Researcher: The target is the ascorbate-specific PTS system EIIA component from Bacillaceae: MEQVHLHESRIQWEQKAGDWKDAIKKSAAPLLNDGDINETYVEAMIRNIEELGPYILIAPDVALPHARPEHGVEKAGFTVTVFKEPVPFPKGTDQSVSEARVFVCLAAVDSESHLGLLQQISGLIEDRSLIEALLQASSEADVHKALSGWNQ

The starting minibinder is: MRELTEEQKKALKEFYNYILELAEKGRPTEKDVVKGQELADKALGKYSLGASLVLRMLEFKIDKELRKKFVESPIFEQIMGSNYKYIKEIIKQ

The two are predicted to dock like this:
């Protein structure tokens, strides 16, 4: 299975998002700008969270924006976007605080690319020192530097 | 990592059986993933990365291939990490 390279254009740092919808849009923007996904995919990600709650929160401080591939994915890829200020999500039924700072937006064209991307991303998310370095970032350059060893 | 309580071990068995059910029934819905996450949170606490990733790996429909990777490769063991020892106990009955 081919690994997807995380190009410099797919690594972002933002001071804040206006809200969680803005965070989703910002995290997806490099993929949208390159035509790898379309607006239907971005809308599907947002609609899923509106209907089901913030199920994309998968680890402390980490969100994995994604939707089903048949809804507007042209090329497989992902982004890494770090927000300086935590992005709050609506509380779920358990009333726990829901927020994230590291957004890994995932787009897959089929099940094989989906599994491959998740396997690749799991290495990033499981690395506690890497996540801490990302959380400490104060610029886009800091995010690039933190990812440089992982990104080969 | 702390040992799971007996209540948590029971909840982990529920989660594991649910994962097997999703893998057999076909393509899970986003609602199915949310339910799976609730079971995982009960068993392992909120934000168990391994459980969260397993559920998202099952989100796409290619059941035979996904089940093969889930059962025959070390991906599931790698993702579940230290909790996999309890899964092995469940598999043994």

Modeller: All structures and binding outcomes here are computed, not measured.

Researcher: Could R56F with M57A give the binder a tighter hold?

Modeller: Yes, a tighter predicted hold. In binder helix 3, F56 trades arginine's hydrogen bond to the target's Y55 backbone for packing against Y55, L64 and H66, while A57 gives up most contact with target L115, L118 and Q119. An aromatic ring plausibly suits this largely nonpolar patch, but neither mutation is isolated. Both enter the reference, our best design so far.

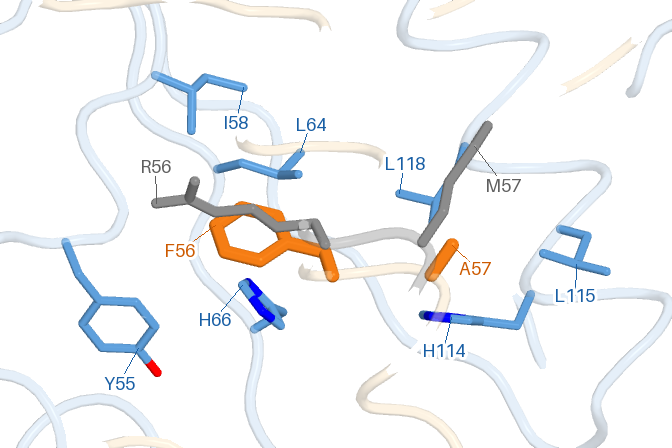
R56F and M57A near target Y55, H66 and L118, with old side chains gray, new ones orange and target residues blue. Only one of the repeated predictions is pictured each time, with dashes for its possible hydrogen bonds; the discussion ignores those that don't recur across predictions.

Researcher: Could R27W, K46L and L49Y cost the binder some grip?

Modeller: Yes, the predicted grip loosens greatly, and no reliable pose emerges. The reference's salt bridges, from binder R27 and K46 to target E70 and D94, become impossible, and tyrosine may crowd target I125.

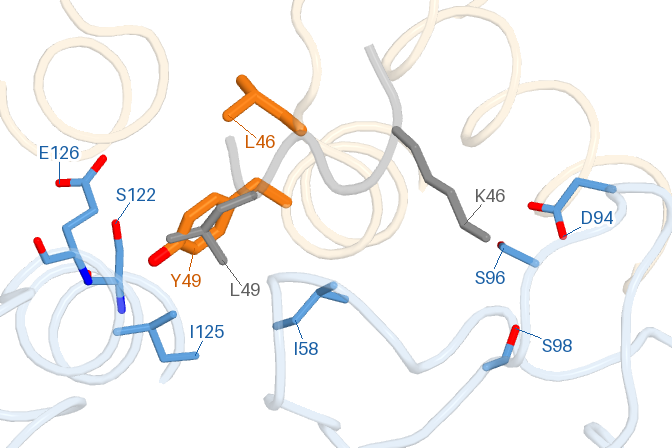
L49Y and K46L overlaid on the earlier pose, near target I58, D94 and I125.

Researcher: Do A57M, E59N and F60K cost us anything?

Modeller: Yes, much of the predicted binding, and the binder's placement becomes uncertain. In the reference, its E59 hydrogen-bonds to target H66 and its F60 rests against target P69 and H114. Disturbing both may be too much.

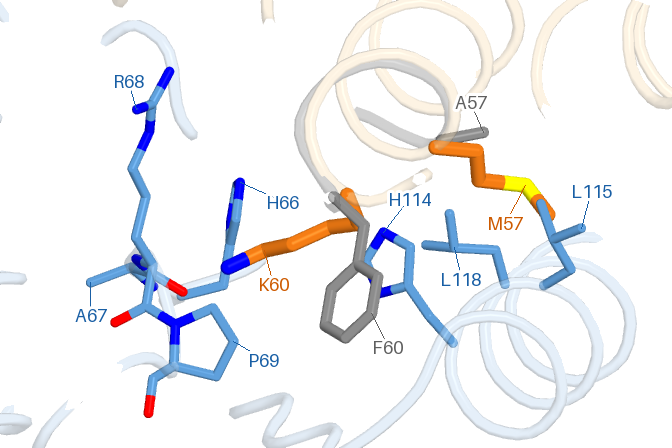
F60K and A57M overlaid on the earlier pose, near target P69, H114 and L115.

Researcher: Is binding lost with T29R and F56D?

Modeller: Yes, predicted binding declines steeply, with no dependable pose. Binder T29 only grazes target R68, so the likelier cause is a carboxylate replacing the ring beside target I58 and L64.

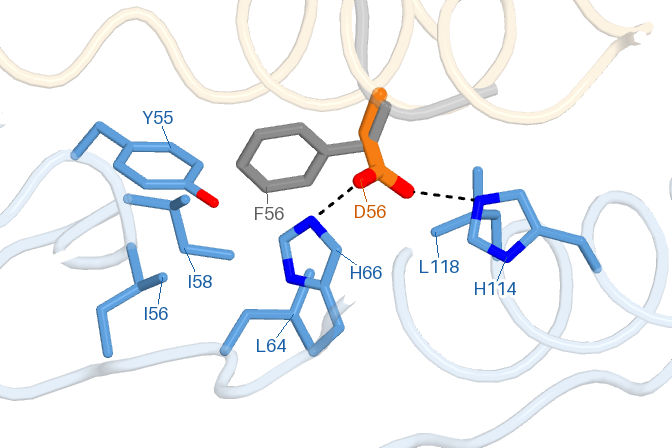
F56D among target Y55, I58, L64 and H66.

Researcher: Could Q37V and F56T tighten the hold?

Modeller: No, the modelled hold is far looser and the pose unresolved. Valine cannot make binder Q37's hydrogen bond to the target's Y55 backbone, and threonine probably underfills the ring's space.

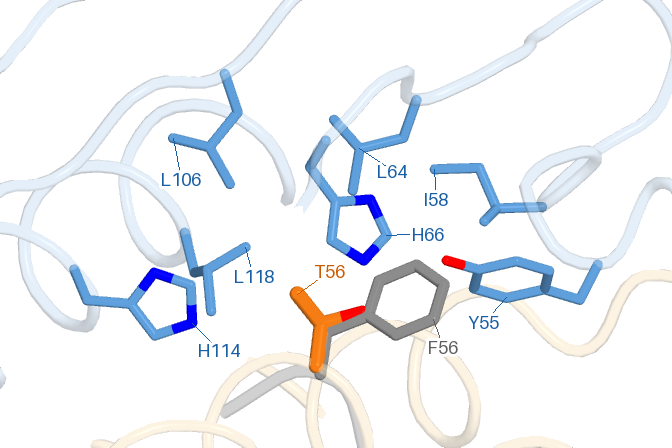
F56T among target Y55, I58, L64 and H66.

Researcher: Could L66E cost some grip?

Modeller: No, the predicted grip tightens greatly, and E66 joins the reference. Either side chain in helix 4 only brushes target S111, so local contacts don't explain it. Elsewhere, binder E59 gains a salt bridge to target R68, and binder I75 meets target L115.

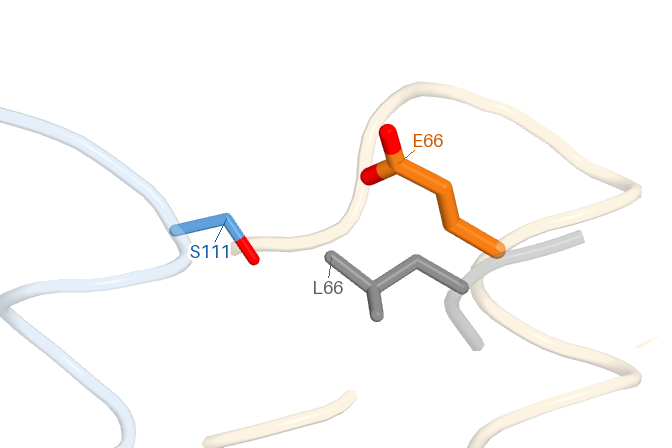
L66E beside target S111.

Researcher: Do R27K and V34K cost us any binding?

Modeller: Yes, a large loss is predicted. Binder K27 lacks the bridge to target E70, and K34 in helix 2 leaves target Y55, hydrogen-bonding to the L52 backbone. Binder E30 and E59 also lose their bridges to target R68, perhaps disturbed by the added positive charge.

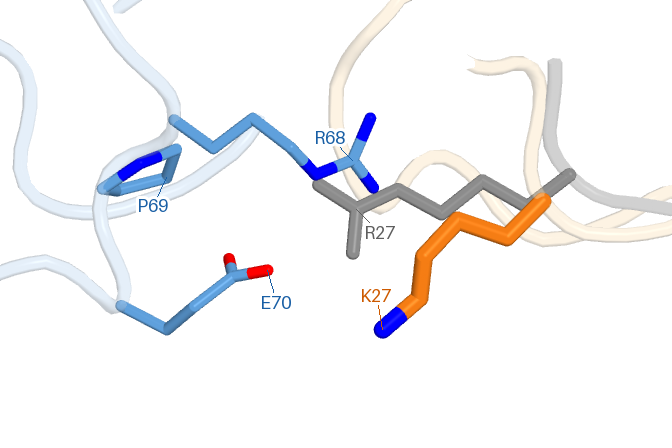
R27K near target R68, P69 and E70.

Researcher: Is binding lost with P28V, I75S and I79L?

Modeller: No, a gain is predicted, and all three enter the reference. Binder V28 keeps the backbone hydrogen bond to target R68. In helix 5, S75 now hydrogen-bonds to target Q119, and L79 shifts from target L115 to L118. A hydroxyl beside a leucine may suit this mixed surface, though credit cannot be divided.

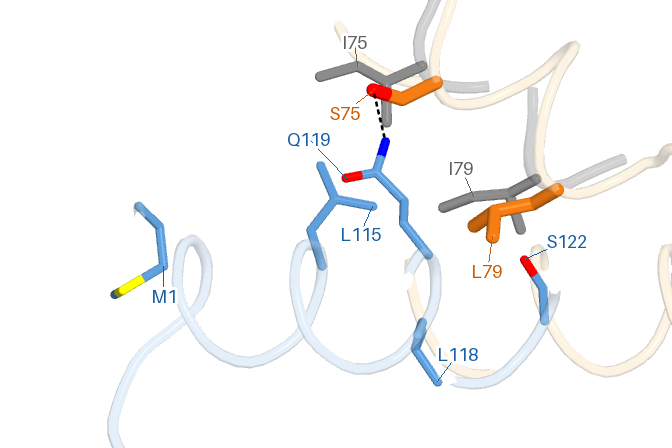
I79L and I75S against target L115, L118 and Q119.

Researcher: Could V28Y and F56W give a tighter hold?

Modeller: No, a much looser one is predicted, without a trustworthy pose. Tryptophan may be too bulky between target Y55 and H66, or tyrosine may upset the binder's loop.

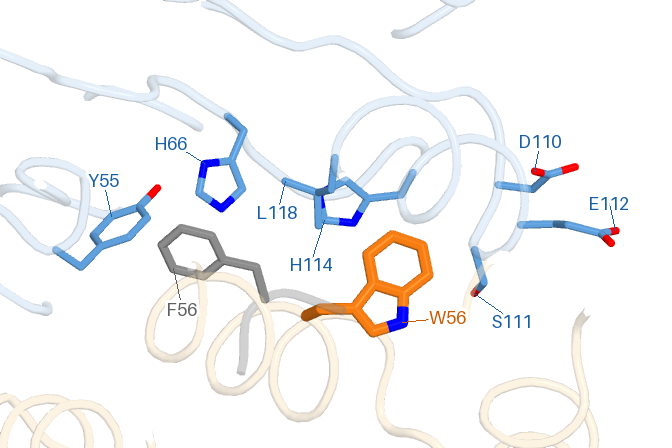
F56W near target Y55, H66 and H114.

Researcher: Could F70A cost the binder some grip?

Modeller: Yes, the computed grip loosens. Binder F70, in helix 4, covers target L115, which alanine hardly reaches, so that nonpolar contact seems useful. Backbone hydrogen bonds to target R68 also disappear.

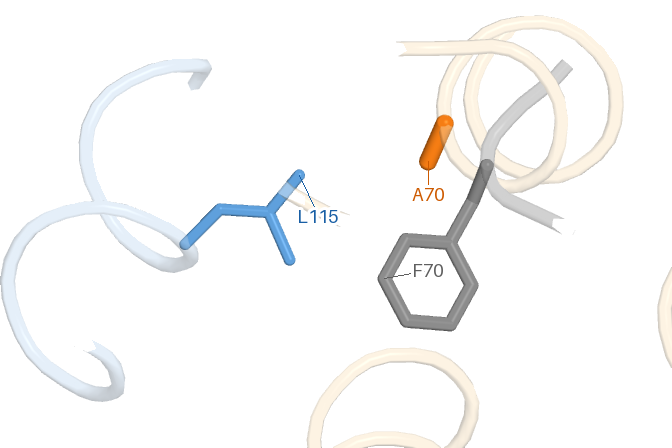
F70A beside target L115.

Researcher: Do V33Y, Y47V and L79S cost us anything?

Modeller: Yes, predicted binding falls sharply. Binder Y33 gains packing against target Y55, but loop residue V47 loses target L57 and P60 while reaching V97, and binder S79 leaves target L118 and Q119. The lost nonpolar coverage probably outweighs the gains.

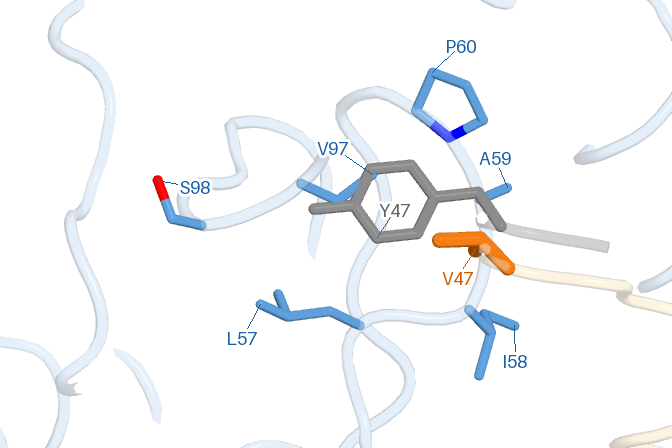
Y47V near target L57, P60 and V97.

Researcher: Is binding lost with K46L, Q78M and L79V?

Modeller: Yes, modelled binding declines heavily. Binder K46's salt bridge to target D94 and hydrogen bond to S96 vanish. Target Q119 loses hydrogen bonds from binder Q78 and S75, plus packing from position 79. These polar target residues appear to prefer polar partners.

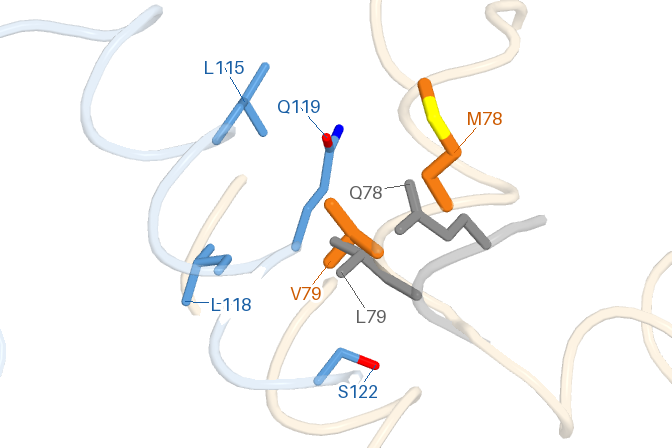
L79V and Q78M near target L118 and Q119.

Researcher: Could F56K and F60S tighten the hold?

Modeller: No, the expected hold is far looser. Binder K56 loses target Y55 and I58, and binder S60 retains only target H114. Helix 3 loses both rings, and a charge probably sits poorly beside target L64.

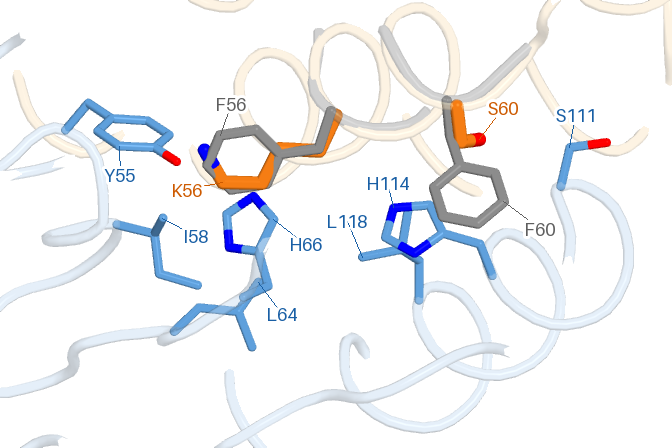
F56K and F60S near target Y55, L64 and H114.

Researcher: Could F60K, E66I and G81P cost some grip?

Modeller: Yes, the predicted grip loosens severely, leaving no credible pose. Isoleucine cannot make the hydrogen bond that binder E66 now has with target S111, and proline may strain the loop after helix 5. The causes can't be separated.

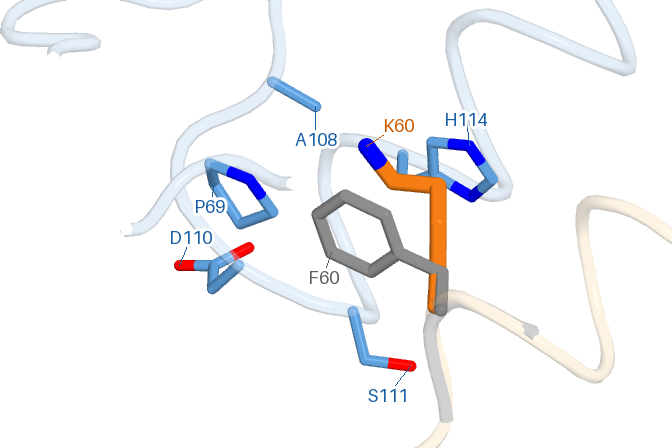
F60K overlaid on the earlier pose, near target P69, D110 and H114.

Researcher: Does F60S alone cost us anything?

Modeller: No cost; predicted binding holds, and the reference keeps F60. Serine loses target P69, A108 and D110, while binder F56 picks up target L118, perhaps compensating. This points to F56K as the main problem when the two are paired.

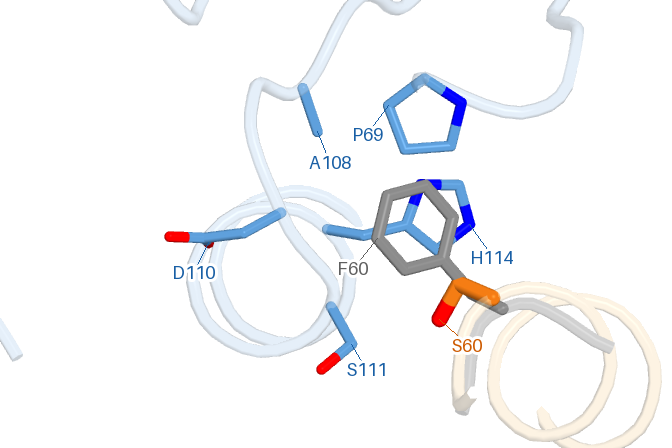
F60S near target P69, S111 and H114.

Researcher: Is binding lost with F60L, S75N and L79H?

Modeller: Yes, it is predicted to decline. Binder L60 keeps target P69 and H114, but N75 leaves target L115, and H79 leaves target L118 and Q119. Since position 60 tolerates serine, the lost helix 5 packing is the likelier cause.

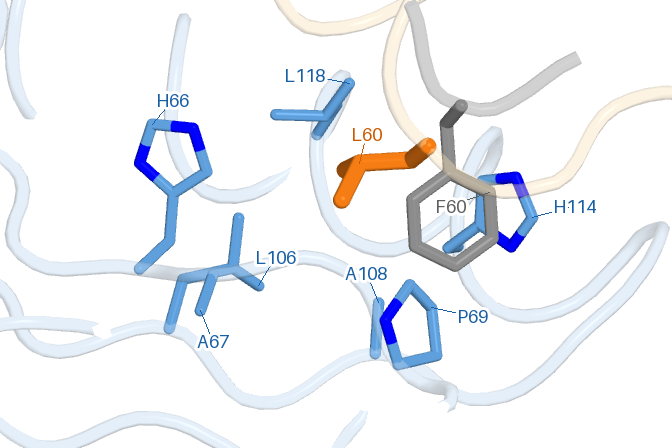
F60L near target P69, A108 and H114.

Researcher: Could V28P and F60K give a tighter hold?

Modeller: No, a looser predicted hold. Binder P28 keeps its backbone hydrogen bond to target R68, while binder E59 loses its own. The new lysine lies against that arginine, so repulsion may explain the contrast with serine, though proline could contribute.

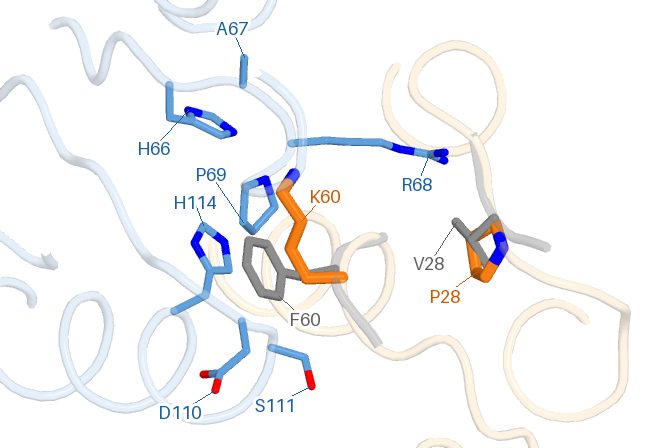
F60K and V28P near target R68, P69 and H114.

Researcher: Could R27K alone cost some grip?

Modeller: No, the modelled grip stays about as before, despite losing the bridge to target E70, and the reference keeps R27. That implicates V34K in the round that paired them, although the reference has changed since.

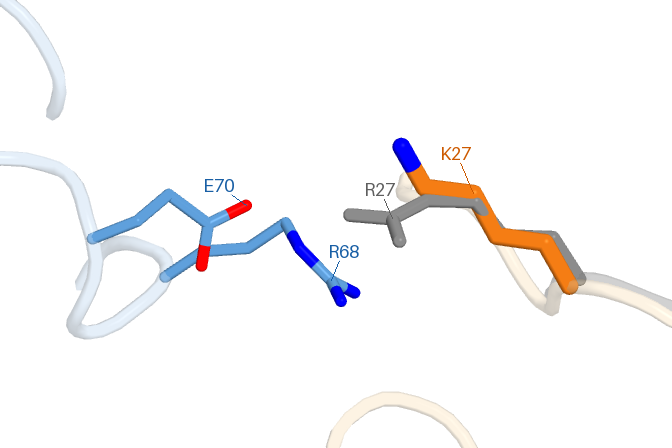
R27K beside target R68 and E70.

Researcher: Which design is best overall?

Modeller: The one carrying P28V, R56F, M57A, L66E, I75S and I79L, predicted to bind far better than the start: MRELTEEQKKALKEFYNYILELAEKGRVTEKDVVKGQELADKALGKYSLGASLVLFALEFKIDKEERKKFVESPSFEQLMGSNYKYIKEIIKQ

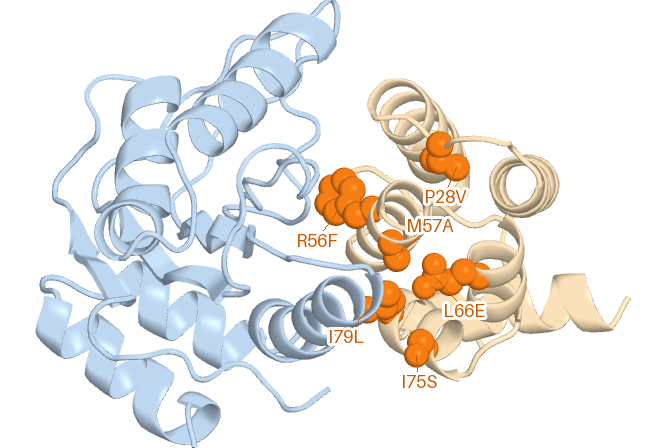
The final complex, with the target pale blue, the binder pale orange and side chains that differ from the start as orange spheres.

Researcher: What does this target want from a binder?

Modeller: The predictions favor phenylalanine at binder position 56, against target Y55, I58, L64 and H66. Around it, they favor packing from binder V34 on target L52 and Y55, Y47 on the target's L57 to P60 loop, and F70 and L79 on target L115 and L118. They also favor glutamate at 66 and polar partners at the edges: Q37 for the target's Y55 backbone, K46 for target D94, E59 for target R68, and S75 and Q78 for target Q119. Position 60 tolerates serine, and 27 tolerates lysine.

They argue against charged, small or oversized residues at 56, lysine at 34 or 60, alanine at 70, and small or polar residues at 79. Most of these preferences are inferred from combined mutations; those for E66 and F70 rest on single changes.